Interviewer: The target is a peptidoglycan-binding domain-containing protein from Nocardiopsaceae, possibly just one domain of it: MVGLKLNDTGERVKYLQELLTFAGFPPGAIDGVYGARTADAVLDCRRSEGSNATSGNSITGAAAKQILTAFVRRVPR

The starting binder is a nanobody: QVQLQESGGGLVQAGGSLRLSCAASGITGPIRNMAWYRQTPGKQRERIAIIYGGGNTNYVDSVKGRFTISRDDAKNTMYLQMNSLIPEDTAVYYCNLKAYEGDDSEEFWGRGTQVTVSS

Computed backbone of the complex, before any changes:
């Protein structure tokens, strides 16, 4: 998912949206479109993990790590 | 339009508890997150608790373990349970909501409710 950005489309974006939804940051529909709602969900997820990020417009390596960390926190034990 | 109404503030003795409520009306899109802020005179508003769209929560250290944010999605209402109150918790408490209104999110604020903790 690293390299995904605002306005990207496709199955990789659907996967990101599924991860965000499970992690507790639902971007709305899982429609495979990296829109403003997906960007906002990315930002919220990153901020919830302590990031100083001000934008969720792209998936950097740091963003991917933070999203996966948030996902792992939600896995039942 | 979107309106946020806080309630439940008031005067309480140190060590006591209060439960704040924030009722939201006029929301047409999904809620992105909701938060409680507080402000003392001469200082900037500080976010003390947040609840995200999927229910995850975060708190500032000064309230962690004492305050609990929650929400009732059926009523579009958010709560702040405040336990073990200390005089330093004295402030105006504000409800904050971000919702997906159209293509972008929009931010809304309540008018605030005073909480006063006496020693």
């Amino acid at each position: 998912m690293v390299g995904l950005k605002l306005n990207d489309t496709g199955e990789r974006v659907k996967y990101l949206q599924e991860l965000l939804t499970f992690a507790g940051f639902p971007p709305g529909a899982i429609d495979g479109v990296y829109g403003a709602r997906t960007a906002d969900a990315v930002l919220d997820c990153r901020r919830s993990e302590g990031s100083n990020a001000t934008s969720g417009n792209s998936i950097t390596g740091a963003a991917a790590k933070q999203i996966l960390t948030a996902f792992v926190r939600r896995v039942p034990r | 339009q979107v309106q946020l109404q806080e309630s439940g503030g008031g005067l309480v003795q140190a060590g006591g508890s209060l439960r704040l409520s924030c009722a939201a009306s006029g929301i047409t899109g999904p809620i992105r997150n909701m938060a409680w802020y507080r402000q003392t005179p001469g200082k900037q508003r500080e976010r003390i608790a947040i609840i995200y769209g999927g229910g995850n929560t975060n708190y500032v250290d000064s309230v962690k373990g004492r305050f609990t944010i929650s929400r009732d999605d059926a009523k579009n209402t958010m709560y702040l349970q405040m336990n073990s109150l200390i005089p330093e918790d004295t402030a105006v408490y504000y409800c904050n909501l971000k919702a997906y209104e159209g293509d972008d999110s929009e931010e809304f604020w309540g008018r605030g409710t005073q909480v006063t903790v006496s020693s």

How does it sit?

Designer: Numbering each chain sequentially, CDR1 residues Arg32 and Asn33 meet an acidic helical patch formed by the target's Asp40 and Asp44. In CDR2, Tyr52 lies against the target's Phe25, Asp44 and Ser48, while Gly54 and Asn56 hydrogen-bond to its Ala23–Gly24 backbone and Arg74. CDR3 reaches the target's Arg37 and Asp40 through Tyr100, Gly102 and Ser105. All structures and outcomes here are computed, and none is confirmed by experiment.

Interviewer: The first replacement is Y52V, at the tyrosine resting on the target's Phe25, Asp44 and Ser48. What happens?

Designer: Computed binding goes down sharply, and no reliable pose emerges. Valine is probably too short to span those residues.

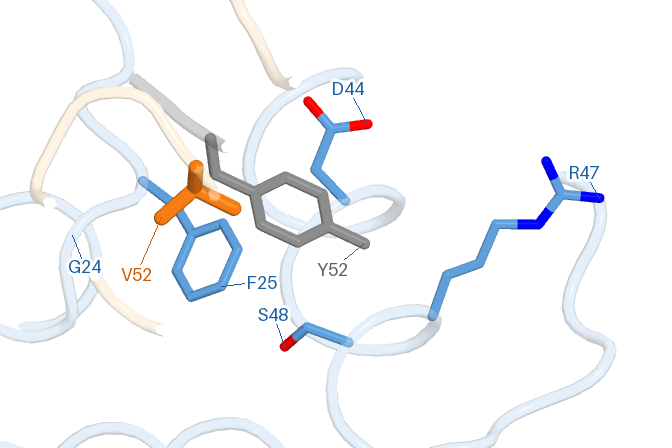
Y52V near the target's Phe25, Asp44 and Ser48, with the old side chain gray, the new one orange and target residues blue. Dashes in these pictures mark polar contacts in a single prediction; the text follows the consensus of the predictions, so the two can differ.

Interviewer: And R32T? That arginine packs against the target's Asp40 and Asp44 and forms salt bridges with both.

Designer: It scores far below the starting design, with its placement uncertain. Threonine has neither the charge nor the reach that this acidic pair seems to need.

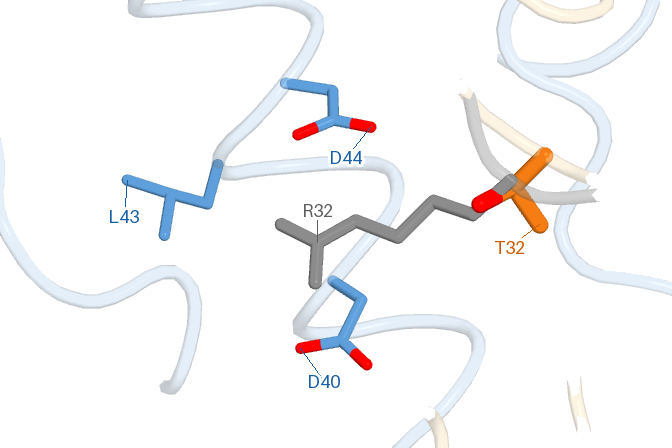
R32T overlaid on the earlier pose, beside the target's Asp40, Leu43 and Asp44.

Interviewer: What about Y52N, a polar group in place of the ring on the target's Phe25, Asp44 and Ser48?

Designer: Computed binding goes down a long way, without a dependable pose. Asparagine likely covers too little of that surface.

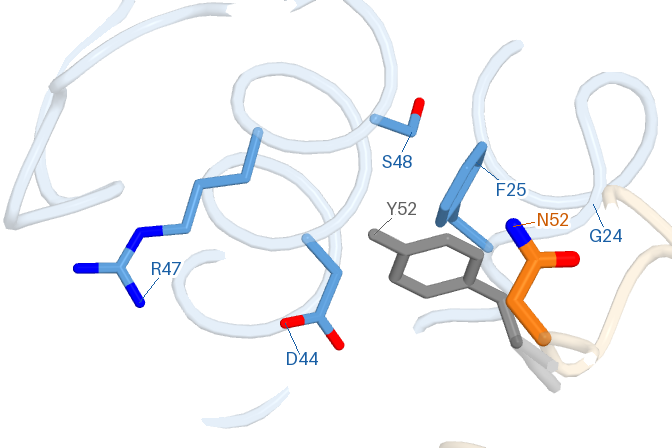
Y52N with the target's Phe25, Asp44 and Ser48.

Interviewer: M34S changes a CDR1 methionine with no consistent target contact. How does it fare?

Designer: Computed binding goes up, and this becomes the working design. Ser34 makes no lasting contact either, but binder Asn58 gains a hydrogen bond to the backbone of target Ser48, and Tyr100 replaces Ser105 in hydrogen-bonding to target Asp40. The effect may be indirect, through how the loops settle.

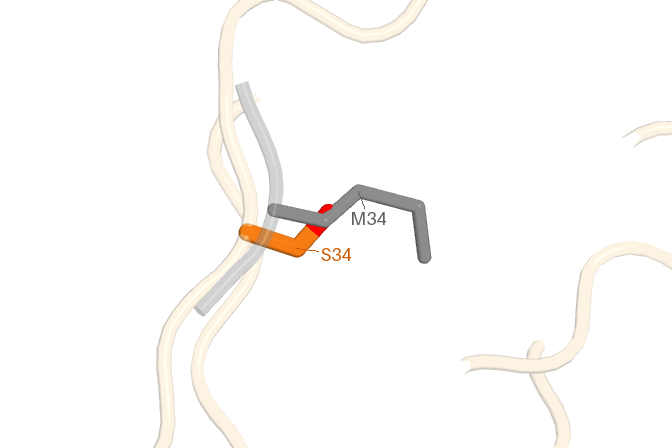
M34S, with no target residue near enough to draw.

Interviewer: Next is G102W in CDR3, where the glycine backbone hydrogen-bonds to the target's Arg37.

Designer: That scores far below the working design and cannot be placed with confidence. The loop may need glycine's flexibility, or lack room for tryptophan.

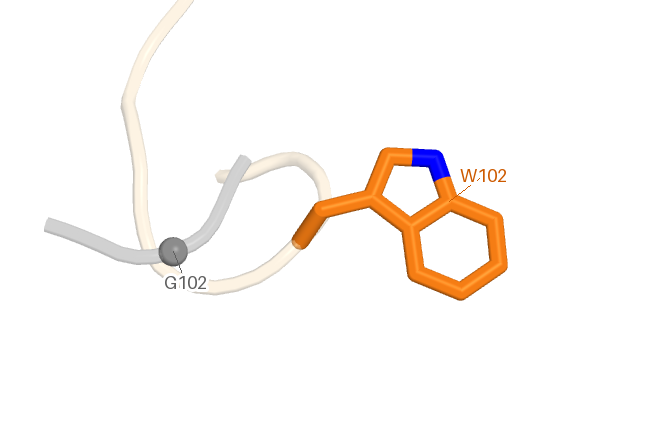
G102W overlaid on the earlier pose, with no target residue near enough to draw.

Interviewer: R32N puts an amide where arginine pairs with the target's Asp40 and Asp44. The result?

Designer: Computed binding goes down steeply, and the pose is unresolved. As with threonine, a shorter, neutral side chain apparently cannot stand in for the salt bridges.

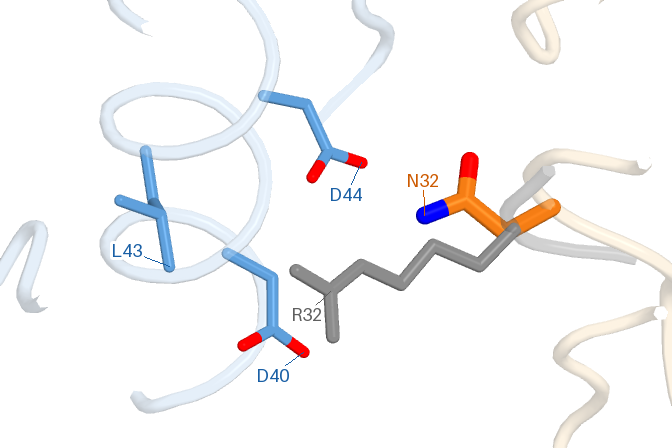
R32N overlaid on the earlier pose, near the target's Asp40 and Asp44.

Interviewer: What does G53S do? This CDR2 glycine only grazes the target's Gly24 and Pro26.

Designer: It scores about level with the working design, so Gly53 stays. Serine rests on Pro26, while binder Tyr100 stops packing against target Asp40, and the two changes may cancel.

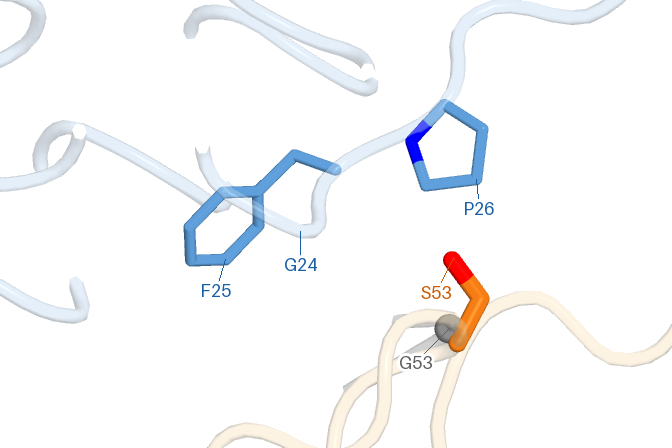
G53S beside the target's Gly24, Phe25 and Pro26.

Interviewer: N56Q lengthens a CDR2 residue that hydrogen-bonds to the target's Ala23 backbone and Arg74, and touches its Phe25.

Designer: Computed binding is essentially unchanged, and Asn56 remains. Glutamine keeps the Ala23 bond and Phe25 contact, but packs against Arg74 instead of hydrogen-bonding to it. Either amide seems to fit.

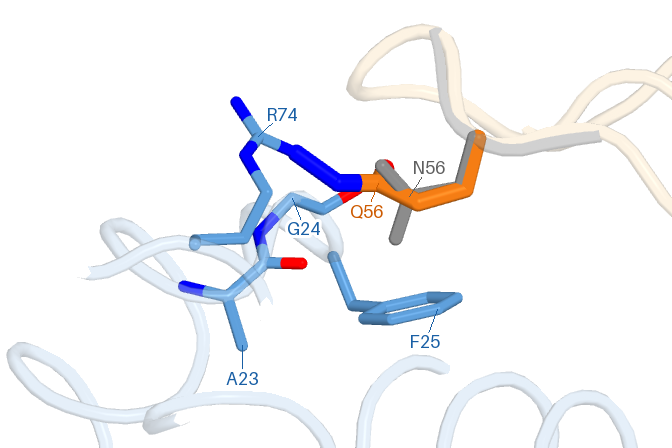
N56Q among the target's Ala23, Phe25 and Arg74.

Interviewer: Y52N returns, now alongside Ser34, with the tyrosine still on the target's Phe25, Asp44 and Ser48. How does this round go?

Designer: The variant scores well below the working design, a large drop. This time there is a pose, and Asn52 reaches only Phe25. Binder Asn58 gains a hydrogen bond to Ser48, but Asn33 loses its bond to Asp44 and Tyr100 its packing on target Asp40. Removing the ring seems to loosen neighbouring contacts too.

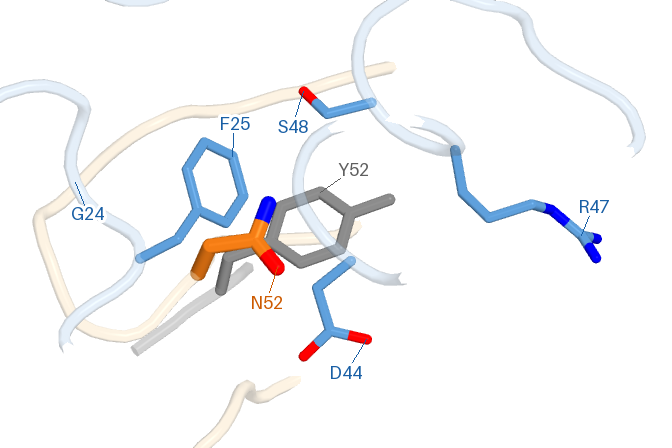
Y52N in the Ser34 design, with the target's Phe25, Asp44 and Ser48.

Interviewer: And D104E, at a CDR3 aspartate with no regular target contact?

Designer: Computed binding goes up, so Glu104 joins Ser34 in the working design. Glutamate keeps the charge, adds a methylene and likewise stays without a stable contact. The contacts don't explain the gain.

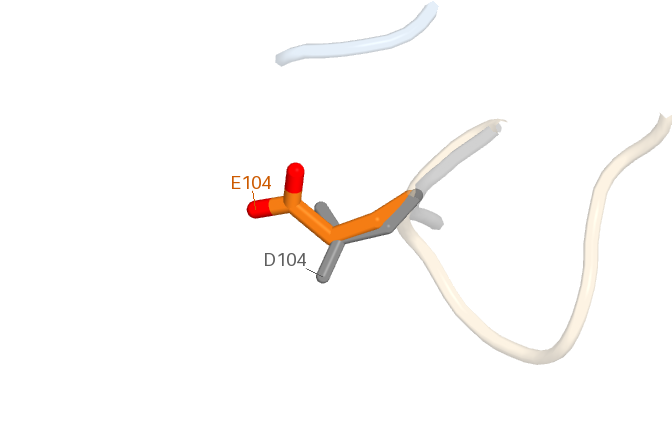
D104E, with no target residue near enough to draw.

Interviewer: Y52D brings an acid to the tyrosine's place against the target's Phe25, Asp44 and Ser48.

Designer: It scores far below the working design and yields no trustworthy pose. The ring is gone, and repulsion from Asp44 could add to the cost.

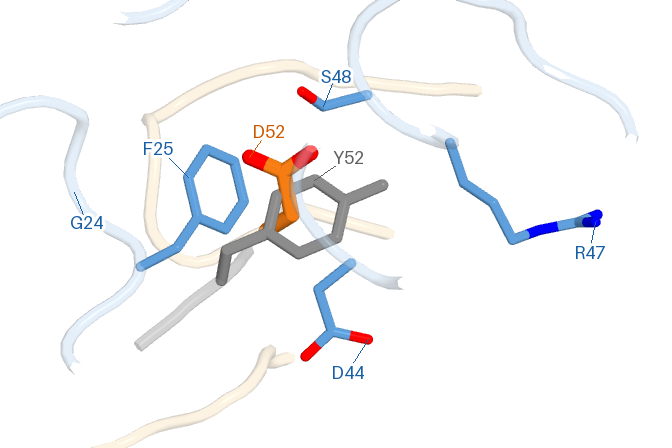
Y52D near the target's Phe25, Asp44 and Ser48.

Interviewer: G53A adds a methyl where glycine brushes the target's Gly24 and Pro26. What follows?

Designer: This scores above the working design and is carried forward. Alanine packs on Pro26. Elsewhere, binder Pro30 leaves target Arg37, and the binder's framework Arg47 comes close to the target's Arg47, a like charge. A methyl plausibly suits proline's nonpolar ring better than a hydroxyl-bearing group, since serine reaches it too without a gain.

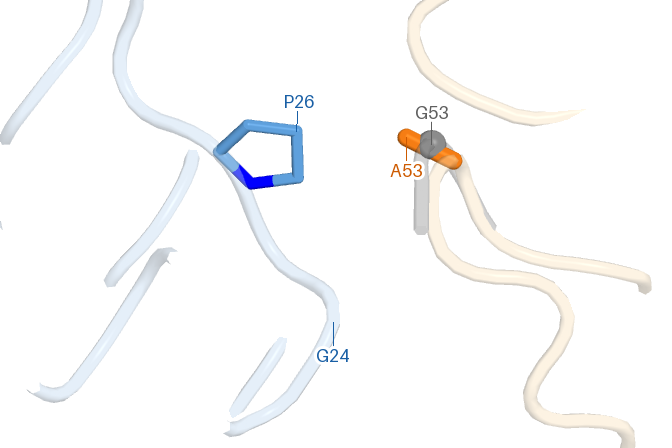
G53A next to the target's Gly24 and Pro26.

Interviewer: What about Y52L, offering leucine to the target's Phe25, Asp44 and Ser48 in place of tyrosine?

Designer: Computed binding goes down heavily, with no convincing pose. Nonpolar bulk alone appears insufficient here.

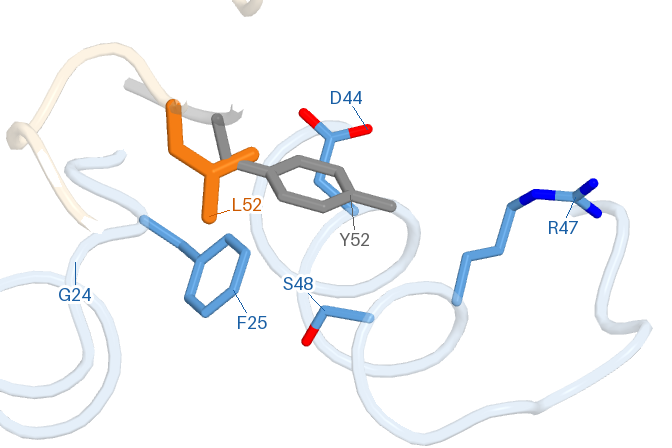
Y52L with the target's Phe25, Asp44 and Ser48.

Interviewer: D103N removes a charge from a CDR3 residue that has no persistent target contact.

Designer: Computed binding holds about steady, and Asp103 is kept. Asparagine finds no lasting partner either, so this charge seems to matter little.

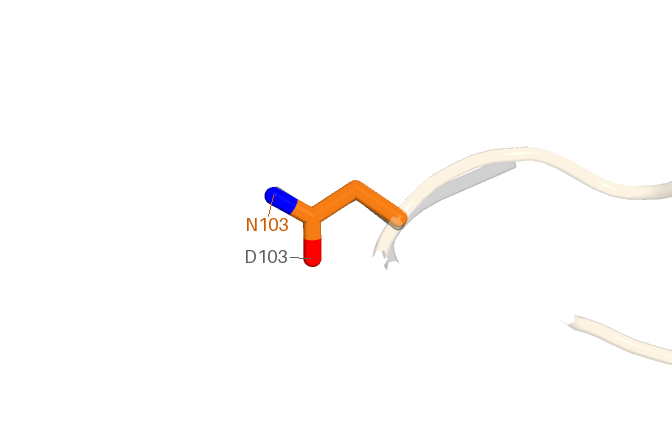
D103N, with no target residue near enough to draw.

Interviewer: Y52F takes only the hydroxyl off the ring that lies on the target's Phe25, Asp44 and Ser48. How does it compare?

Designer: It scores far below the working design. Phenylalanine keeps all three contacts and adds target Arg47, but binder Asn56 loses its hydrogen bond to the target's Ala23 backbone. The hydroxyl may help seat CDR2, though it shows no hydrogen bond of its own, so the contacts don't fully explain so large a drop.

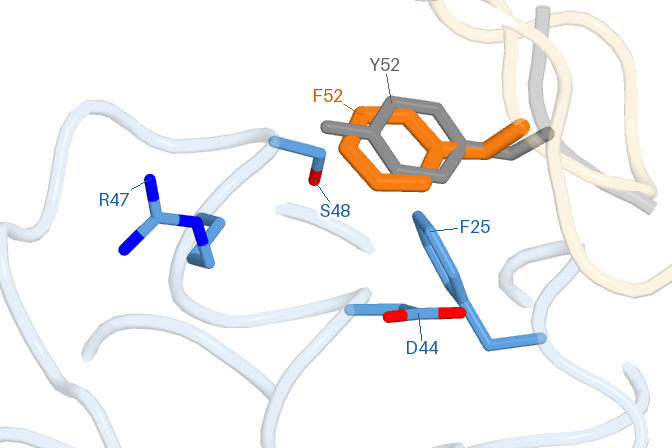
Y52F against the target's Phe25, Asp44, Arg47 and Ser48.

Interviewer: And G54R? The glycine's backbone hydrogen-bonds to the target's Gly24 backbone and to its Arg74.

Designer: Computed binding goes down by a wide margin. Arginine packs against both residues without those bonds. Binder Asn33 loses its bond to target Asp44, and Asn56 loses hold of target Ala23 and Phe25. A bulky positive side chain beside Arg74 probably displaces the loop.

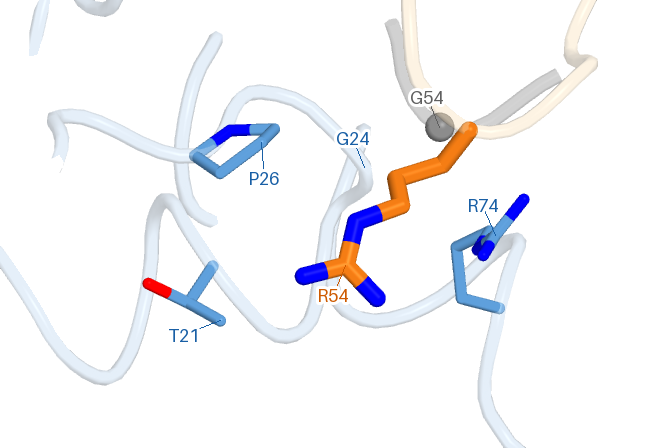
G54R near the target's Gly24, Pro26 and Arg74.

Interviewer: Which design comes out best overall?

Designer: The one carrying M34S, D104E and G53A, which scores far above the start and has a confidently predicted interface: QVQLQESGGGLVQAGGSLRLSCAASGITGPIRNSAWYRQTPGKQRERIAIIYAGGNTNYVDSVKGRFTISRDDAKNTMYLQMNSLIPEDTAVYYCNLKAYEGDESEEFWGRGTQVTVSS

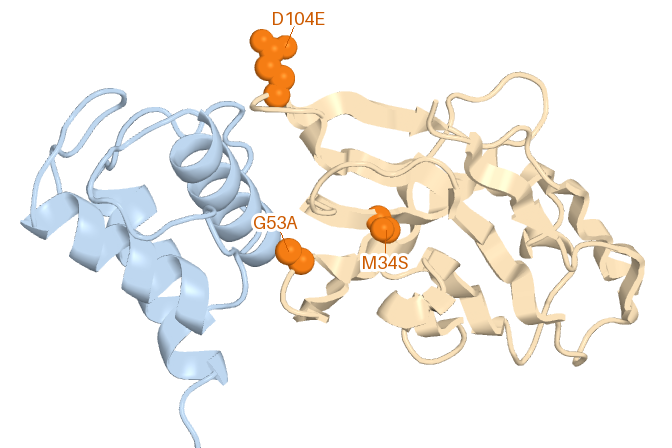
The final complex, with the target pale blue, the binder pale orange and side chains that differ from the start as orange spheres.

Interviewer: So what does this target want from a binder?

Designer: The predictions favor a long, positive side chain at binder position 32 for the target's Asp40 and Asp44, supported by Asn33 and Tyr100. They favor tyrosine, ring and hydroxyl together, at 52 across the target's Phe25, Asp44 and Ser48. Along the target loop from Ala23 to Pro26, they prefer alanine at binder position 53, glycine at 54 and either amide at 56. Binder Ser34 and Glu104 also help computed binding, seemingly indirectly. What they disfavor is a short neutral residue at 32, any of the tested substitutes for Tyr52, and bulky replacements for the binder's glycines at 54 and 102.